Q: How does a small protein grip a site made mostly of loops and a strand edge, where exposed backbone and acidic side chains lie among small hydrophobic patches?

A: In general, it has to replace the hydrogen bonds that water makes there while covering the nonpolar surface. Here the target is a PxKF domain-containing protein from Micrococcales, and the binder is an 84-residue minibinder. All structures and outcomes come from computed predictions of the interface, and none is measured.

Q: The target sequence is: MGGEDFDAADHAVDISTYDFVGFLQPVAAAPAISEVKAGRAIPMKFRLGGDYGLNILAPGSPASAQVECPADTPITAMEPTSTAGAGSLTYEAATDTYNYVWKTETSWSGTCRTFTMTLNDGSSHDATFRFVR

The starting binder is: MSFEFKFRDGDKSVRVYIEPIESEDFYEFQLIAEYSDGKRRVLSRYRFPKENAKLFKRSLKRFIRMSRKYIKRYRKEPKYKIEE

The two are predicted to dock like this:
């Protein structure tokens, strides 16, 4: 929280918080589905229109679930994502960019899966992946 | 709801639109991609409590504006033919 900052993290139920407009490369622009090798760590990059610190995720977020290809019907329950390191969510001020490194599993090859990031401003954002060998 | 964006990929078409949803405790806006075979995906959602109902129109306008920005990148990198 930056002390006297007016954009406190618990504005999750407010209408005027994050300016999220999609995940950045290498994630494909919505509504397109990204195709990636299963087991790769995927940098889920995005902007919120400023530095809101790292306490921006709702409880249990991010999460993913296997879905039908092309990715519109959940097959499995949502499960929390894994990250590829200690600094799972970072913010780079020079580019105004958040990055969450999503660790994927080789066993997901041949399936589709939806990554869901729920933010503490009441918003939730999906990106869908087709996993290949 | 006035936001709607259509495109085509071969013999499939995709309709992107906003659907407002009301539940017991909150309003929710969903940005939906719906394919011609009836399958659909929610691309983005925004939920806010009903005690903020006076802000409904402002919240919808904001969600529409952000949804247009969301689709803007796709128009520059399309995998589907764009329909107006």
């Amino acid at each position: 929280m930056g002390g006297e900052d007016f954009d406190a993290a618990d504005h999750a139920v407010d209408i005027s918080t994050y300016d999220f407009v999609g995940f950045l490369q290498p994630v494909a622009a919505a509504p397109a589905i990204s195709e990636v090798k299963a087991g790769r760590a995927i940098p889920m990059k995005f902007r919120l229109g400023g530095d809101y610190g790292l306490n921006i995720l709702a409880p249990g977020s991010p999460a993913s679930a296997q879905v039908e290809c092309p990715a519109d019907t959940p097959i499995t329950a949502m499960e929390p994502t894994s990250t590829a390191g200690a600094g799972s969510l970072t913010y780079e001020a020079a580019t105004d960019t958040y990055n969450y490194v999503w660790k994927t599993e080789t066993s997901w090859s041949g399936t589709c899966r939806t990554f869901t990031m729920t933010l503490n401003d009441g918003s939730s954002h999906d990106a869908t992946f087709r996993f290949v060998r | 709801m006035s936001f709607e964006f259509k495109f085509r990929d071969g013999d499939k078409s995709v309709r992107v639109y906003i659907e407002p949803i009301e539940s017991e405790d909150f309003y929710e806006f969903q940005l939906i991609a719906e394919y011609s075979d009836g399958k659909r995906r929610v691309l983005s959602r925004y939920r806010f409590p009903k005690e903020n109902a006076k802000l409904f129109k402002r919240s919808l306008k904001r969600f529409i504006r952000m949804s247009r920005k969301y689709i803007k990148r796709y128009r520059k990198e399309p995998k589907y033919k764009i329909e107006e």

Each round is compared with the running best. Tell me whether Ser44Thr + Arg73Tyr affects how the binder binds the target.

A: It seems to: predicted binding weakens sharply. On the binder's fourth strand, Thr44 keeps serine's hydrogen bonds to target Ser124 and His125. On its helix, Tyr73 still touches target Leu24 but loses arginine's hydrogen bonds to the Phe23 and Val27 backbone. That loss is a plausible cause, though neither substitution is isolated.

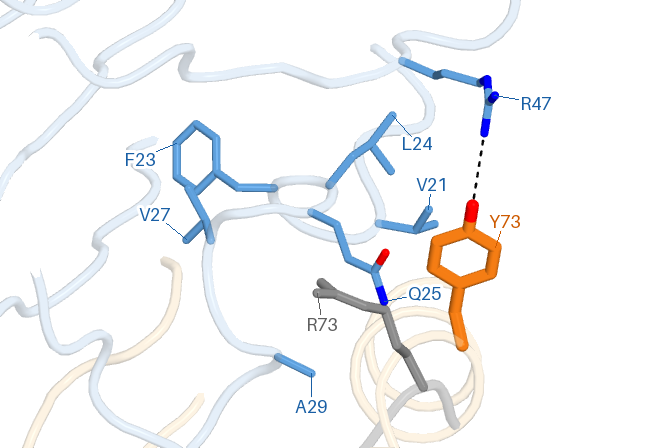
Arg73Tyr near target Phe23, Leu24 and Val27, with the old side chain gray, the new one orange and target residues blue. Only one of the repeated predictions is pictured each time, with dashes for its possible hydrogen bonds; some don't hold up in repeat predictions, and the text doesn't count them.

Q: Give a verdict on Arg41Tyr: tighter, looser, or same binding?

A: Much looser, by prediction, with no reliable placement of the binder. Arg41, on the fourth strand, hydrogen-bonds to target Thr128 and the Pro31 backbone while lying against Ala71 and Asp72. A rigid ring probably cannot bridge those partners.

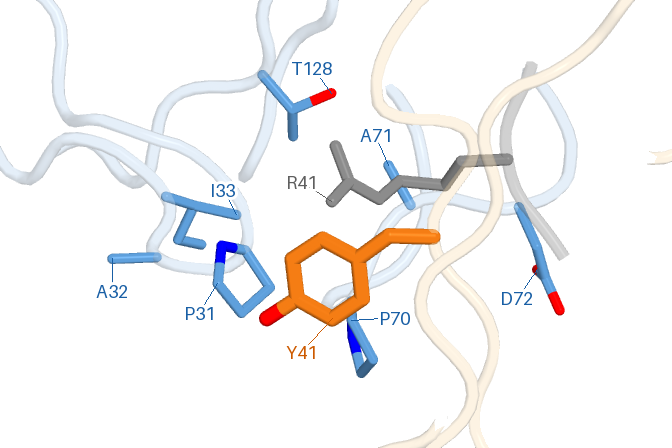
Arg41Tyr beside target Pro31, Asp72 and Thr128.

Q: How does Ala33Ile + Arg73Lys change affinity for the target?

A: It probably lowers it greatly, and the modelled complex becomes uncertain. Ala33, on the third strand, only grazes target Pro31. Isoleucine may crowd that spot, or lysine may lack arginine's ability to span two backbone groups.

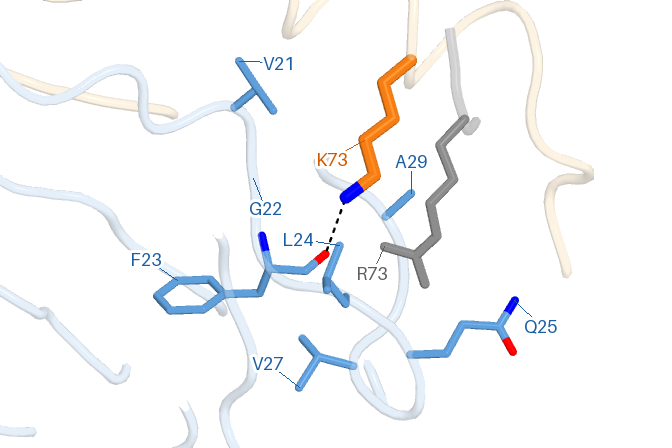
Arg73Lys near target Phe23 and Val27.

Q: Does Val42Lys + Lys69Tyr affect binding?

A: It seems to: predicted binding weakens greatly. Lys42, on the fourth strand, gains a backbone hydrogen bond to target Asp72. Helical Tyr69 extends lysine's contact with Val21 to Gly22, Phe23 and Leu24. But the binder shifts, and its Arg47 loses backbone pairing with target Gly122, which may outweigh those gains.

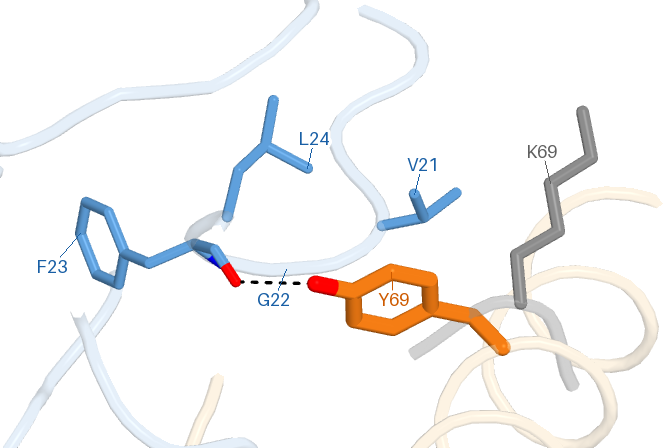
Lys69Tyr near target Val21 through Leu24, with the old binder laid onto the new pose.

Q: Give a verdict on Ala33Val + Arg41Gln.

A: Looser, as modelled. Val33 now rests on target Pro31. Gln41 keeps the hydrogen bond to Thr128 but loses Pro31, Ala71 and Asp72, again suggesting that arginine's reach matters, although valine may contribute.

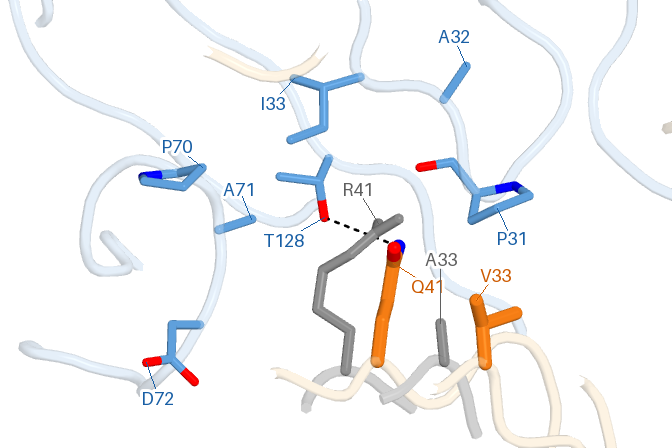
Ala33Val + Arg41Gln near target Pro31, Asp72 and Thr128.

Q: How does Arg40Lys change affinity?

A: It probably leaves it about unchanged. This fourth-strand position keeps its charge but loses a backbone hydrogen bond to target Asp72, which appears dispensable. The starting design remains the running best.

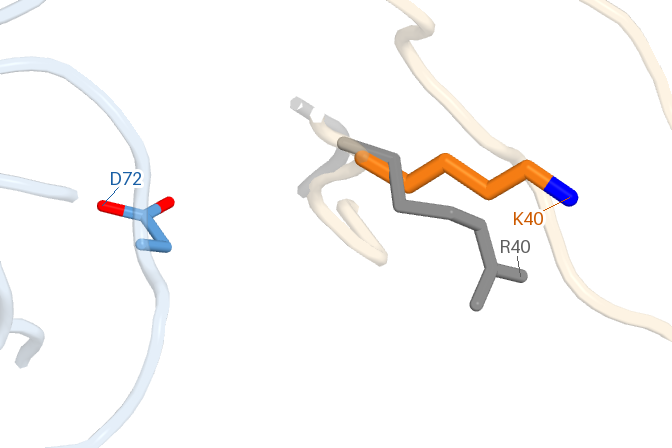
Arg40Lys beside target Asp72.

Q: Tell me whether Phe48Val affects binding.

A: It seems to: computed binding weakens. Phe48, on the fourth strand, lies against target Ile15, which the smaller valine no longer holds. Binder Arg62 also loses its bonds to target Tyr18 and Asp19, so the ring may support the surrounding structure.

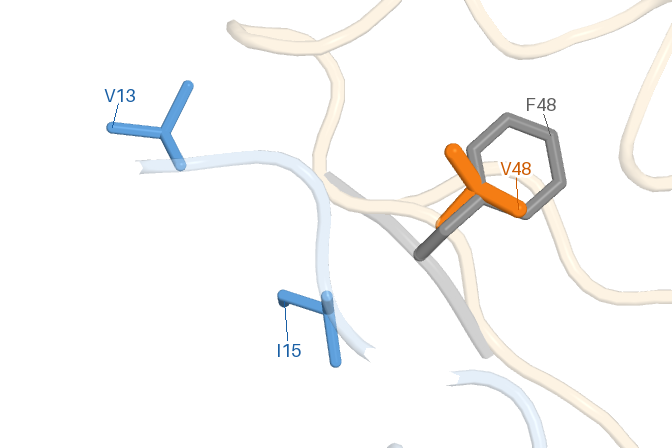
Phe48Val near target Val13 and Ile15.

Q: Ala33Glu + Leu55Val: tighter, looser, or same?

A: Much looser in the prediction, which finds no dependable binding arrangement. Glutamate puts a charge near nonpolar target Pro31, while valine shortens a loop residue that covers target Ile15. Either could be responsible.

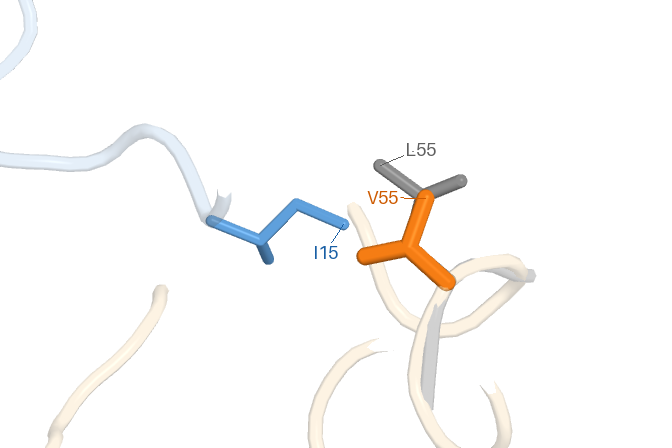
Leu55Val near target Ile15, with the variant laid onto the earlier pose.

Q: How does Arg40Gln + Arg45Glu change affinity?

A: It probably lowers it steeply, leaving the binder's position unresolved. Both substitutions remove positive charge from the fourth strand. Arg45 forms a salt bridge with target Asp126, which glutamate would be expected to repel, but the two effects are not separated.

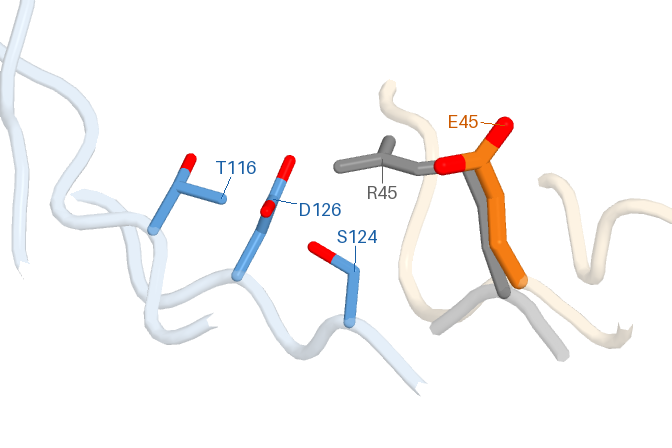
Arg45Glu near target Ser124 and Asp126, with the variant laid onto the earlier pose.

Q: Does Met66Leu affect binding?

A: It seems to: predicted binding improves, and this becomes the running best. On the helix, methionine touches target Asp19 and Phe20, and leucine keeps Asp19. The contacts don't explain the gain, though a less flexible side chain may settle more readily.

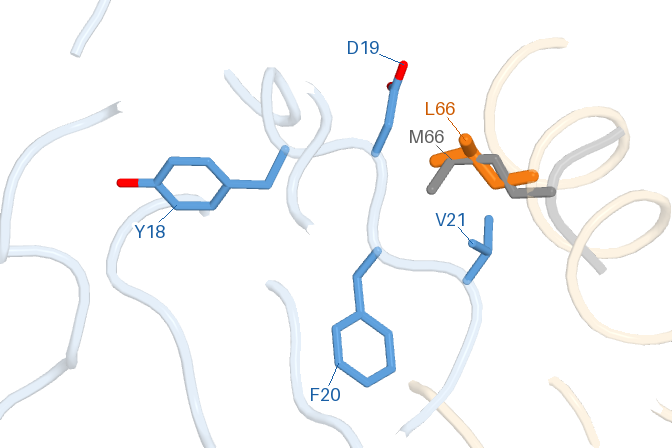
Met66Leu beside target Asp19, Phe20 and Val21.

Q: Give a verdict on Arg73Tyr + Tyr80His.

A: Looser, by prediction. Both helix positions let go of the target: residue 73 loses its hydrogen bond to the Phe23 backbone, and residue 80 its contact with Ala32. Every replacement of Arg73 so far accompanies a decline, always alongside another substitution.

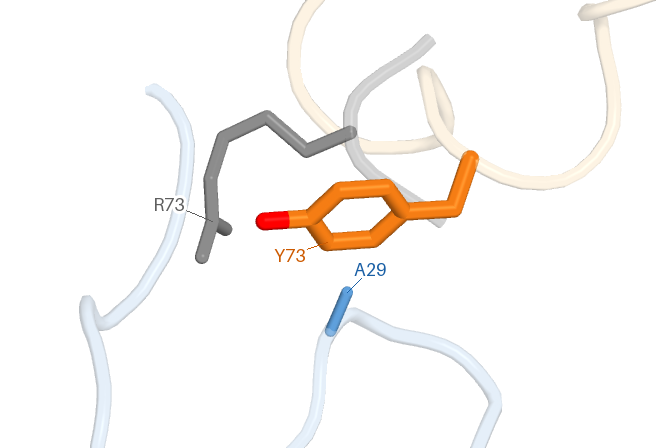
Arg73Tyr near target Ala29, with the old binder laid onto the new pose.

Q: How does Phe48Tyr change affinity?

A: It probably lowers it greatly. In the running best, Phe48 has no lasting target contact, and tyrosine adds none, so contacts offer no explanation. Together with the valine result, this hints that the position needs both bulk and a nonpolar tip.

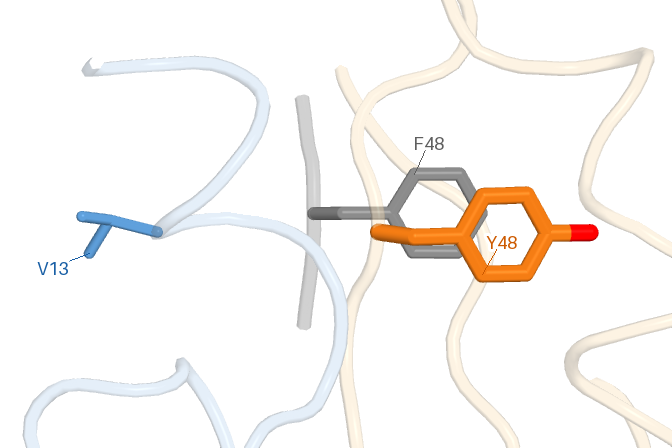
Phe48Tyr near target Val13.

Q: Tell me whether Arg62Lys + Pro78Leu affects binding.

A: It seems to: modelled binding improves, so both carry forward with Leu66. On the helix, Lys62 keeps the salt bridge to target Asp19 and turns simple contact with Ser16 into hydrogen bonds to its side chain and backbone. Position 78 stays clear of the target, but removing proline may steady the helix. Neither can be credited alone.

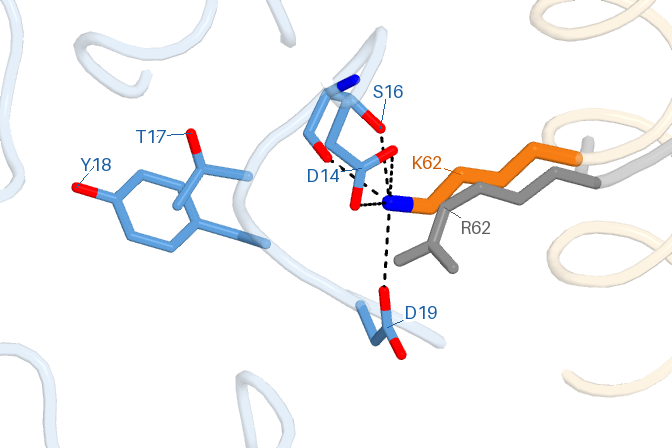
Arg62Lys near target Ser16 and Asp19.

Q: Give a verdict on Tyr46Leu.

A: Looser, as computed. On the fourth strand, leucine still touches target Gly122 and Ser123 but trades Ser16 for Thr17. Binder Lys62 also loses its bond to the Ser16 backbone, so the ring may help position that target loop.

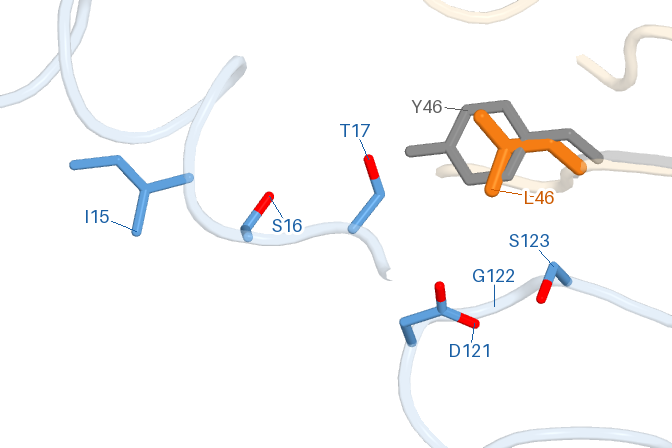
Tyr46Leu among target Ser16, Thr17, Gly122 and Ser123.

Q: How does Tyr46Leu + Lys79Gly change affinity?

A: It probably lowers it greatly. Leu46 again loses target Ser16, and position 79 makes no lasting contact before or after. The drop exceeds that of Tyr46Leu alone, perhaps because glycine loosens the helix.

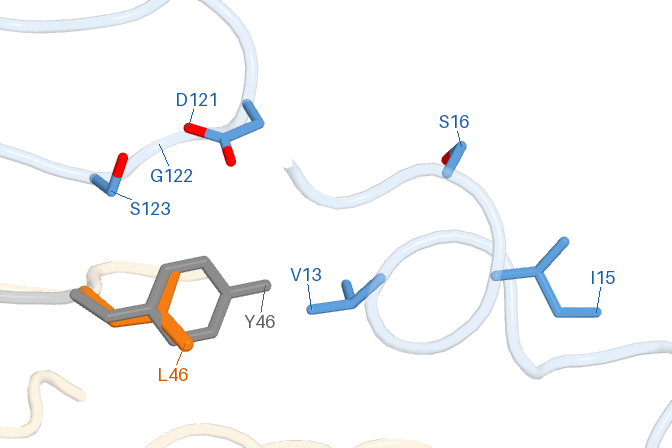
Tyr46Leu near target Ser16, Gly122 and Ser123.

Q: Does Leu43Asn + Leu66Ala affect binding?

A: It seems to: predicted binding weakens sharply, and no trustworthy complex emerges. Leu43, on the fourth strand, covers target Ala30 and Pro31 while pairing its backbone with Asp126. Helical Leu66 touches Asp19 and Val21. Polar asparagine and small alanine plausibly strip nonpolar cover from both places.

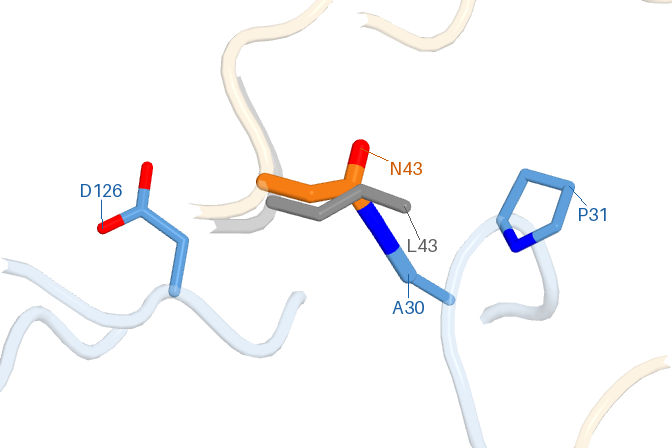
Leu43Asn near target Ala30, Pro31 and Asp126.

Q: Which design is best overall?

A: The one carrying Arg62Lys + Met66Leu + Pro78Leu. It is predicted to bind far better than the start, with a confidently modelled interface.

Its sequence is: MSFEFKFRDGDKSVRVYIEPIESEDFYEFQLIAEYSDGKRRVLSRYRFPKENAKLFKRSLKKFIRLSRKYIKRYRKELKYKIEE

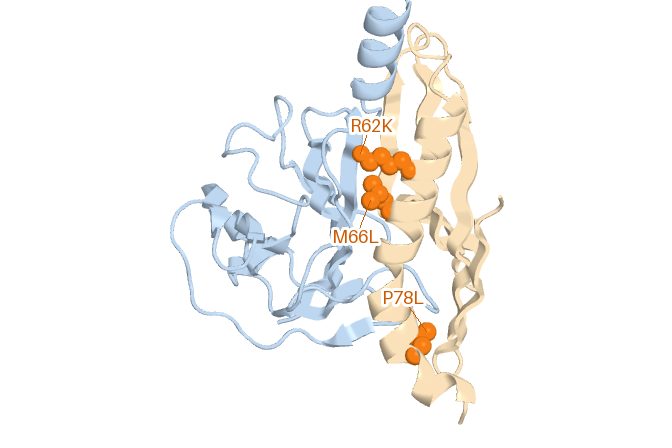
The final complex, with the target pale blue, the binder pale orange and side chains that differ from the start as orange spheres.

Q: What does this target want from a binder?

A: The predictions favor a strand whose backbone, at binder positions 43, 45 and 47, pairs with target Asp126, Ser124 and Gly122. Around it, they favor long, hydrogen-bonding Arg41 toward target Thr128, aromatic Tyr46 by Ser16, and nonpolar Phe48, each supported by a single substitution.

On the helix, they favor leucine at 66, while Tyr70 and Tyr74 cover the target loop between Phe20 and Ala32, though neither is varied. Paired substitutions lend weaker support to Lys62 at target Ser16 and Asp19, Arg73 bonding to loop backbone, and Leu43 over Pro31.

They disfavor shrinking the aromatic residues at 46 and 48, adding a hydroxyl at 48, or replacing Arg41. More tentatively, they also disfavor negative charge facing target Asp126, glycine in the helix, and new contacts that come at the cost of strand pairing.